# Designing a minibinder against a bacterial transcriptional regulator

The target is a bacterial transcriptional regulator, or possibly one domain of it. Its binding site is mostly helical and brings together stretches from both ends of the chain. The binder is a helical protein of 79 residues.

Target sequence: MTDAELFRALGNDRRLQILAWLKDPTAHFPPQRDGDLIEDGVCGQLIAEKLGINASTLSEHMRVLQGCGLVIAKRIKQWTFYRRNGERLQALASIVGGI

Starting binder sequence: DKIKEKLKKELFKELDRRKELVKKRGKRKGENAEEKLKKIKIAKKILELADVSEEIYKETLKEIKKKNKKLEEELEEEQ

In silico complex, binder last:
Amino acid sequence: MTDAELFRALGNDRRLQILAWLKDPTAHFPPQRDGDLIEDGVCGQLIAEKLGINASTLSEHMRVLQGCGLVIAKRIKQWTFYRRNGERLQALASIVGGI
Amino acid sequence: DKIKEKLKKELFKELDRRKELVKKRGKRKGENAEEKLKKIKIAKKILELADVSEEIYKETLKEIKKKNKKLEEELEEEQ
Repeated sequence: MTDAELFRALGNDRRLQILAWLKDPTAHFPPQRDGDLIEDGVCGQLIAEKLGINASTLSEHMRVLQGCGLVIAKRIKQWTFYRRNGERLQALASIVGGI
Repeated sequence: DKIKEKLKKELFKELDRRKELVKKRGKRKGENAEEKLKKIKIAKKILELADVSEEIYKETLKEIKKKNKKLEEELEEEQ
């Protein structure tokens, strides 16, 4: 992953907020009828509603985060669920010593 | 956990120190420090978002302290 892609992904307050919520989704989102908050992730609609943005704008944010490997998307029926890639974030933290 | 919080505080302090040392070297050598400063900013965001183990904090802190000491010594020698 390039520094430019990482900077773009982490250089947006909304995307940082999404990642922070996904670190502890049960603290920030209600139980879902479809998909488990921890195993499957948070439904995109719930994230968009909490941010006050439309579905198209959320999809753009999530595409950036997925492109860097920071978020994992899972489709169940017509709904897309997002969870944090904790292993990817931990791996990135270990290269911090290289700066 | 008290140990991880202490290590996190020390690491952020060393990253701030590295930011200042990188700026100082850029000014003295007429180099563009912008990429290095961006990497430090990203590193802080990663550390805030990741669930970092005590071992990673210790290893990262040791590496940054070593690099800061080296850069500081280089700046003192290039008077």

At the start, binder helix 2 lies against the target's Leu6, Phe7, Leu10, Leu16, Leu19 and Leu92. The following loop passes target Leu89 and Gln90, and helix 3 runs along the target's last helical turns, from Ala93 to Gly98. Binder helix 1 reaches the terminal Ile99.

All structures and binding outcomes here are computed predictions, not measurements. Every change is in the binder, and each mutant is built on and compared with the working design, the best one so far.

## 1. Arg18Phe and Leu49Ala

Predicted binding by this mutant resembles that of the starting design, which remains the working design. Phe18 still rests against target Ile99 but cannot make arginine's hydrogen bond to its backbone; binder Lys36 now supplies one. Ala49 gives up contact with target Leu19 and Ala20 yet keeps its backbone hydrogen bond to Arg84, an interaction that does not require a long side chain.

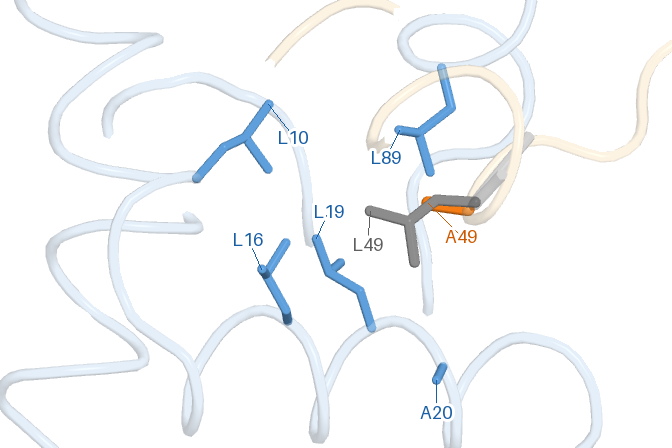
Leu49Ala near target Leu16, Leu19 and Ala20, with the old side chain gray, the new one orange and target residues blue. Throughout, dashed lines are the polar contacts of just the one model drawn; some don't hold up in repeat predictions, and the text doesn't count them.

## 2. Ile40Val and Ile42Pro

The prediction for this pair is a setback, with no reliable bound arrangement. Binder Ile40 only grazes target Ile99, whereas Ile42 sits against the hydrophobic Leu6, Phe7 and Leu10. Proline lacks the amide hydrogen a helix needs, making it the likelier culprit, though the changes are not separated.

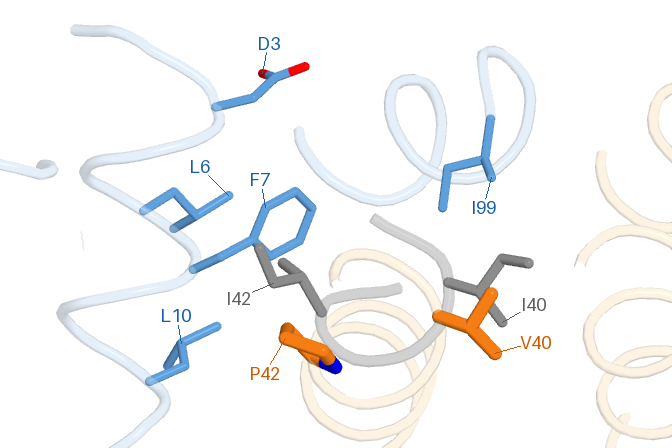
Ile42Pro and Ile40Val with target Leu6, Phe7, Leu10 and Ile99.

## 3. Ser53Pro

With Ser53Pro, predicted binding stays put, and the change is not kept. The loop serine hardly reaches target Gln90, while proline's ring settles against it. Loops often accommodate proline, but the added contact brings no clear benefit here.

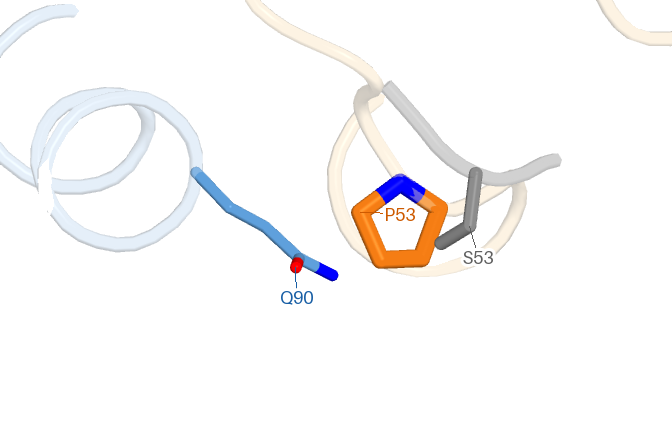
Ser53Pro beside target Gln90.

## 4. Ala50Lys

Binding by the Ala50Lys mutant is predicted to trail that of the working design, and its placement is uncertain. Binder Ala50 tucks against target Leu89. A long, positive lysine may be hard to fit here, especially with target Lys23 and Arg84 nearby.

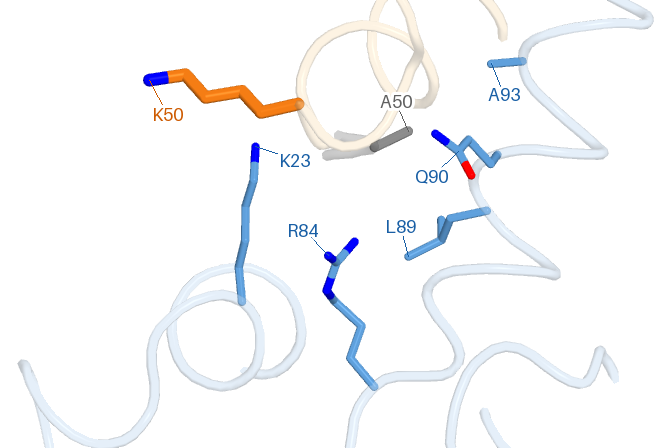
Ala50Lys laid onto the earlier design's pose, with target Lys23, Arg84 and Leu89.

## 5. Thr60Asn

Thr60Asn brings a large predicted improvement and becomes the working design. Threonine simply leans on target Val96. Asparagine keeps that contact, extends to Gly97, and hydrogen-bonds to the backbone of Ala93, Val96 and Gly97. The end of a helix exposes backbone groups that lack partners, and a short amide side chain can satisfy them. That probably explains the gain.

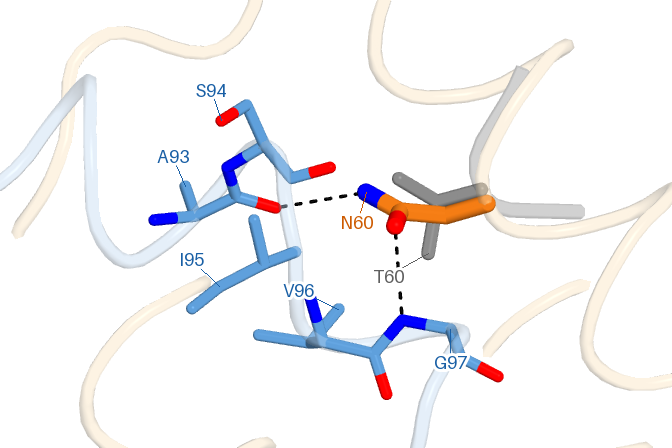
Thr60Asn against the target stretch from Ala93 to Gly97.

## 6. Asn60Leu and Lys67Leu

Predicted binding goes down sharply with these two leucines, and no trustworthy complex emerges. In the working design, binder Asn60 bonds to the target's final helical turns and Lys67 to the backbone of Gly98. Leucine is close to asparagine in size, but its side chain cannot form hydrogen bonds, so losing these polar links is a plausible cause.

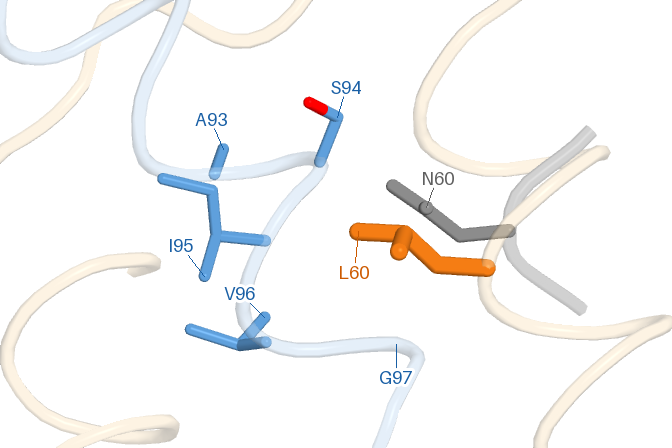
Asn60Leu with target Ala93, Val96 and Gly97.

## 7. Lys45Ile and Glu63His

This mutant falls behind the working design in predicted binding. Ile45 adds target Leu10 to lysine's contact with Leu16, while His63 keeps Gly97 but loses Gly98. Binder Arg18 and Ile64 also ease away from target Ile99 and Gly97, respectively. The extra hydrophobic contact may not offset this loosening around the target's tail.

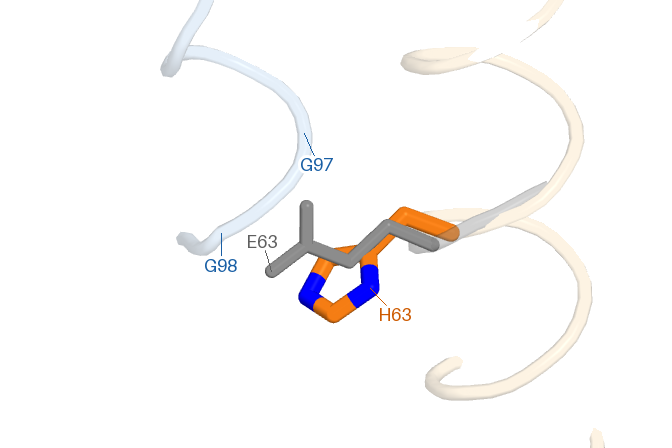
Glu63His beside target Gly97 and Gly98.

## 8. Ala43Thr and Lys45Leu

The computed result for this pair is a large setback. Binder Ala43 sits against target Val96, but the bulkier threonine only brushes it, and binder Leu47 loses Val96 too. Leu45 touches target Leu16 just as lysine does. Threonine may disturb a close fit between helices, although position 45 could also contribute.

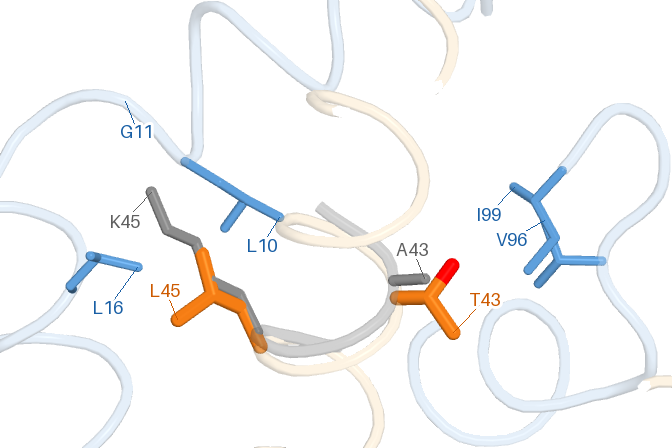
Lys45Leu and Ala43Thr with target Leu10, Leu16, Val96 and Ile99.

## 9. Ile3Glu and Glu63Gln

Predicted binding holds level with these changes, and neither is kept. Binder position 3 makes no lasting contact with the target in either form. Gln63 stays on target Gly97 and releases Gly98, so glutamate's negative charge appears dispensable.

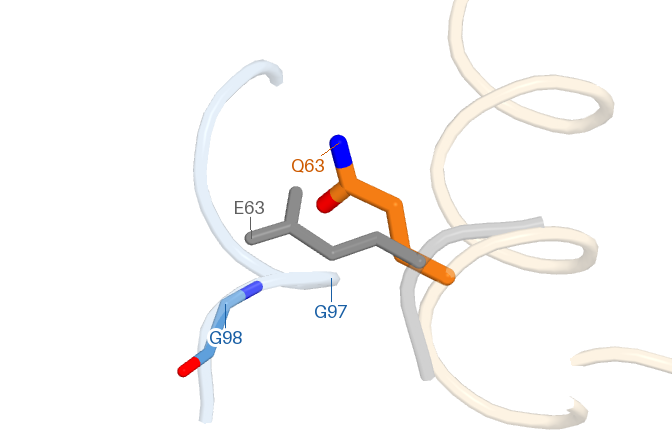
Glu63Gln with target Gly97 and Gly98.

## 10. Arg18Gly, Glu48Ser and Leu49Asn

Modelled binding by this mutant lags far behind the working design, with no dependable docking. The original residues engage the target at Ile99 (Arg18), Lys23 (the backbone of Glu48), and Leu19, Ala20, Arg84 and Leu89 (Leu49). Asparagine brings a polar group to a largely hydrophobic patch, and glycine can weaken a helix. Either may matter.

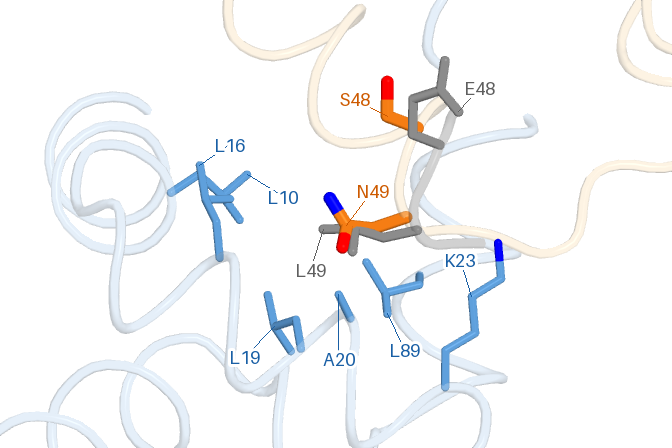
Leu49Asn and Glu48Ser near target Leu19, Ala20, Lys23 and Leu89.

## 11. Ala50Phe and Lys67Ile

Here the prediction is a major setback. Phe50 spreads across target Arg84, Leu89 and Leu92, but alanine's backbone hydrogen bond to Lys23 disappears. Ile67 touches target Gly98 without bonding to it and loses Ile99. The salt bridge from binder Lys39 to target Asp3 also breaks. Together with Ala50Lys, this suggests that position 50 has little room.

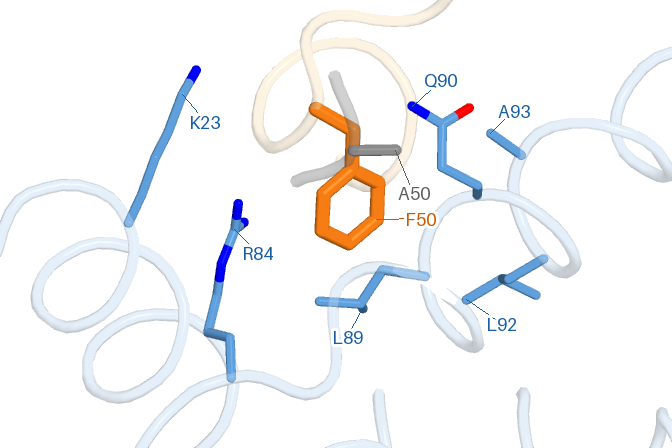
Ala50Phe among target Lys23, Arg84, Leu89 and Leu92.

## 12. Glu48Gln, Asn60Trp and Glu63Arg

Predicted binding drops steeply with this trio. Trp60 covers target Ala93, Val96 and Gly97 but makes none of asparagine's hydrogen bonds. Gln48 loses the backbone link to target Lys23, and Arg63 scarcely reaches Gly97. Covering the helix end seems a poor substitute for bonding to it, though all three changes may share the cost.

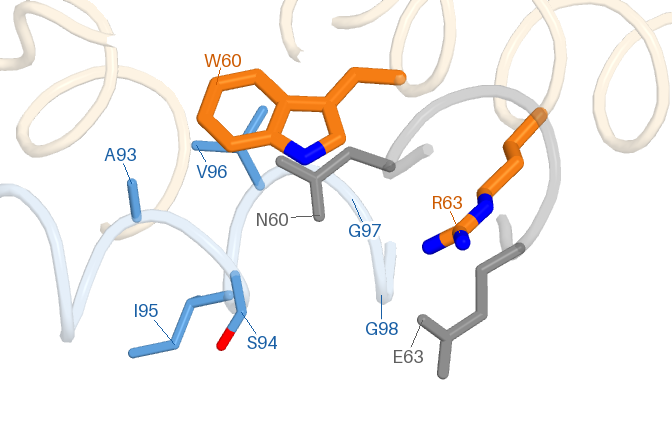
Asn60Trp and Glu63Arg along target Ala93 to Gly98.

## 13. Leu49Phe

The Leu49Phe mutant is predicted to bind less well than the working design. Phenylalanine retains leucine's contacts with target Leu19, Ala20 and Leu89, keeps the backbone bond to Arg84, and adds Leu16. The contacts do not explain the decline; touching more of the target need not mean fitting it better.

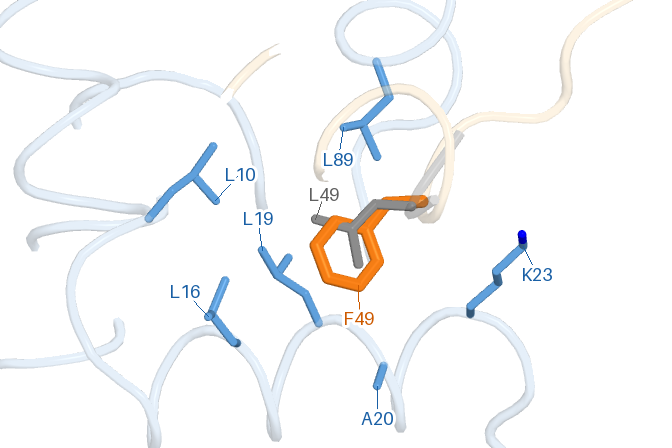
Leu49Phe with target Leu16, Leu19, Ala20 and Leu89.

## 14. Glu35Gln, Ile42Met and Ile46Ala

These changes amount to a large predicted setback, and the binder's position is unresolved. Gln35 removes a negative charge near target Asp3, which should be harmless, and Met42 remains hydrophobic. Binder Ile46, however, bridges target Leu10, Leu92 and Ala93. Trimming it to alanine could leave a hole at the center of the interface, although this is not tested alone.

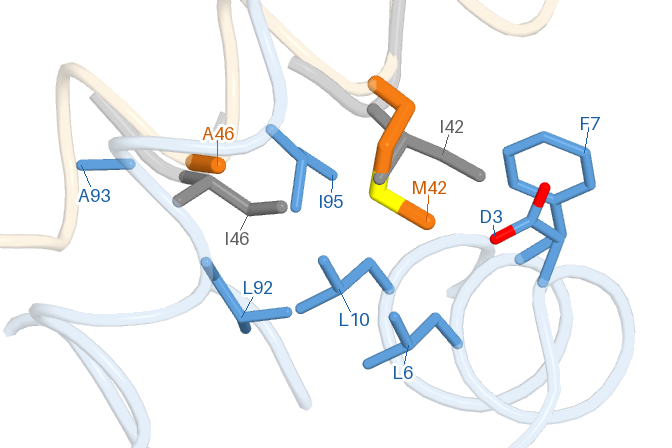
Ile42Met and Ile46Ala with target Phe7, Leu10, Leu92 and Ala93.

## 15. Arg18Lys, Lys38Arg and Leu47Phe

Computed binding goes down substantially with this set. Lys18 preserves arginine's interactions with target Ile99, Arg38 loses a faint contact with Phe7, and Phe47 meets Ala93 and Val96 as leucine does. Elsewhere, binder Lys39, Ala50 and Asn60 lose polar links to target Asp3, Lys23 and Val96, respectively. The larger ring may shift the helices, but the local contacts reveal little.

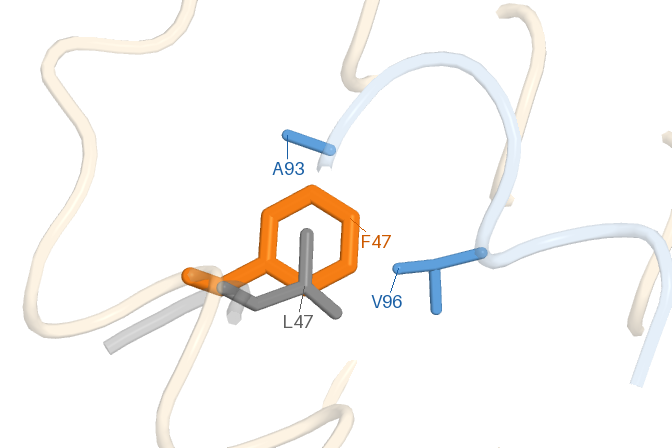
Leu47Phe against target Ala93 and Val96.

## 16. Asp1Ser, Ile42Met and Glu63Gln

Predicted binding by this mutant surpasses that of the working design, and all three changes carry forward. Binder position 1 has no stable target contact before or after. Met42 meets target Leu6, Phe7 and Leu10 as isoleucine does, perhaps adapting more flexibly. Gln63 stays on target Gly97 and now hydrogen-bonds to the backbone of Gly98. No single change can take the credit: Glu63Gln appears in neutral mutant 9, and Ile42Met in unfavorable mutant 14.

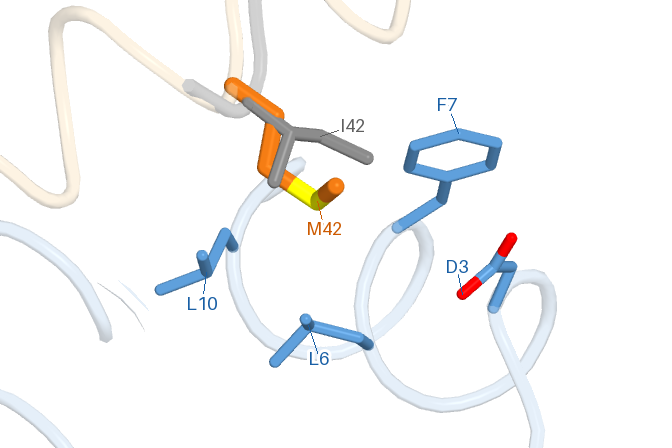
Ile42Met with target Leu6, Phe7 and Leu10.

## 17. Leu49Gly and Asn60Pro

The forecast for this pair is a severe setback, with no convincing bound structure. Gly49 removes the side chain that meets target Leu19 and Leu89. Pro60 removes the amide that bonds to target Ala93, Val96 and Gly97. Both residues also tend to destabilize helices, so the fold itself may suffer.

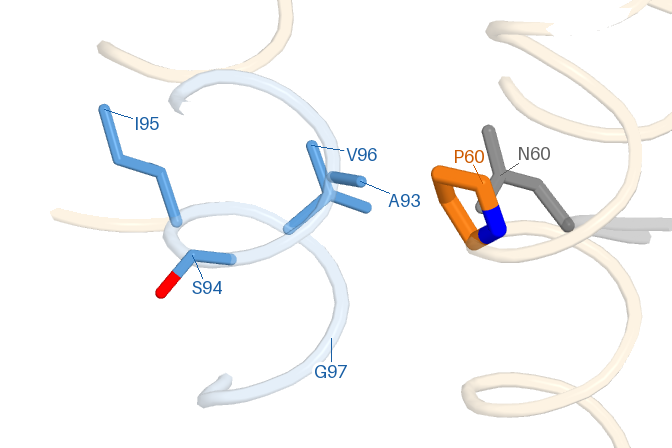
Asn60Pro beside target Ala93 to Gly97.

## 18. Asp51Gly and Gln63Arg

With these changes, predicted binding goes down. Binder Asp51 forms a salt bridge with target Arg84, whereas glycine makes a backbone hydrogen bond to Gln90, and neighboring Ala50 trades target Lys23 for Arg84 and Gln90. Arg63 remains on Gly97 but loses the bond to Gly98. The loop's new interactions apparently do not repay these losses.

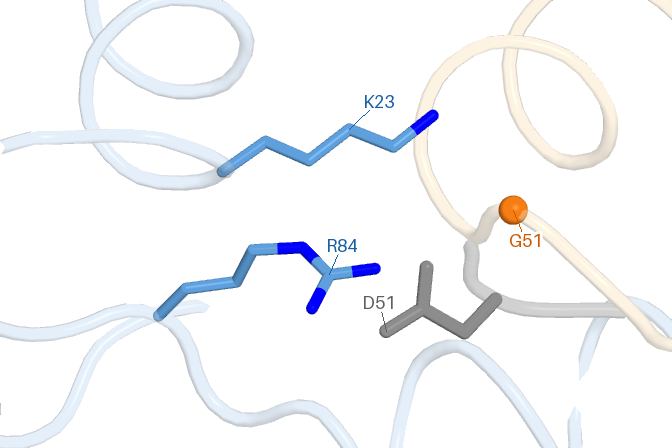
Asp51Gly with target Lys23 and Arg84.

## 19. Arg18Met and Ser53Pro

This mutant is predicted to bind better than the working design and replaces it. Met18 keeps a hydrophobic contact with target Ile99, while binder Lys36 takes over the hydrogen bond to its backbone. Pro53 meets target Gln90, which serine does not steadily reach. Ser53Pro alone is neutral in mutant 3, hinting at a role for methionine, but the backgrounds differ.

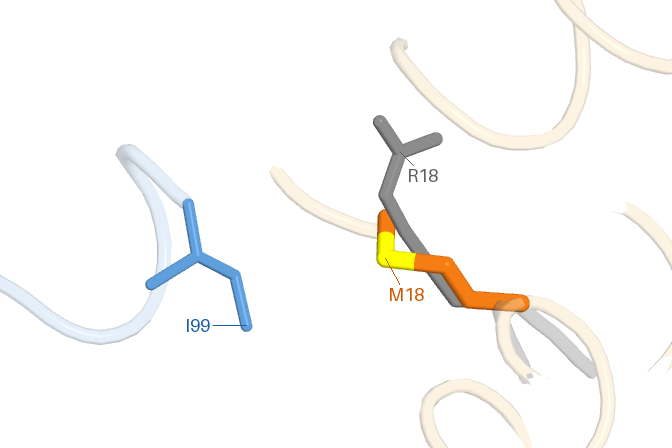
Arg18Met beside target Ile99.

## The final design

The best design overall is mutant 19, which carries Asp1Ser, Arg18Met, Ile42Met, Ser53Pro, Thr60Asn and Glu63Gln. Its predicted binding is far better than that of the start, and its interface is modelled with confidence.

Final binder sequence: SKIKEKLKKELFKELDRMKELVKKRGKRKGENAEEKLKKIKMAKKILELADVPEEIYKENLKQIKKKNKKLEEELEEEQ

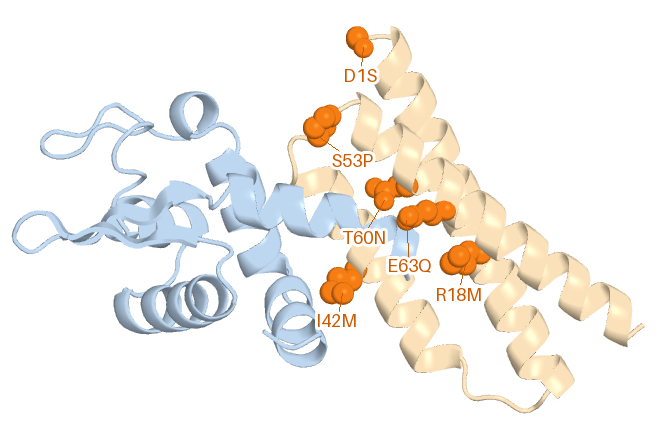
The whole final complex, with the target pale blue, the binder pale orange and side chains that differ from the start as orange spheres.

## What this target wants from a binder

The predictions favor a hydrophobic face on binder helix 2, with moderately sized side chains: methionine or isoleucine at 42 against target Leu6, Phe7 and Leu10, isoleucine at 46 against Leu92 and Ala93, and leucine at 47 against Val96. Position 49, near target Leu19, suits leucine and tolerates alanine in one pairing. Alanine is favored at 43 and 50.

The clearest preference is for asparagine at binder position 60, bonding to the exposed backbone where the target's last helix ends. Around it, the predictions favor glutamine or glutamate at 63, lysine at 67, and a side chain such as methionine at 18 against target Ile99. They also lean toward keeping binder Lys45, Asp51, the Lys39 salt bridge to target Asp3, and backbone bonds from positions 48 to 50 to target Lys23 and Arg84.

The predictions disfavor proline or glycine within the helices, aromatic rings at 47, 49 and 50, lysine at 50, a shortened side chain at 46, and hydrophobic replacements at 45, 60 and 67. Many of these are seen only alongside other changes, so their individual costs remain uncertain.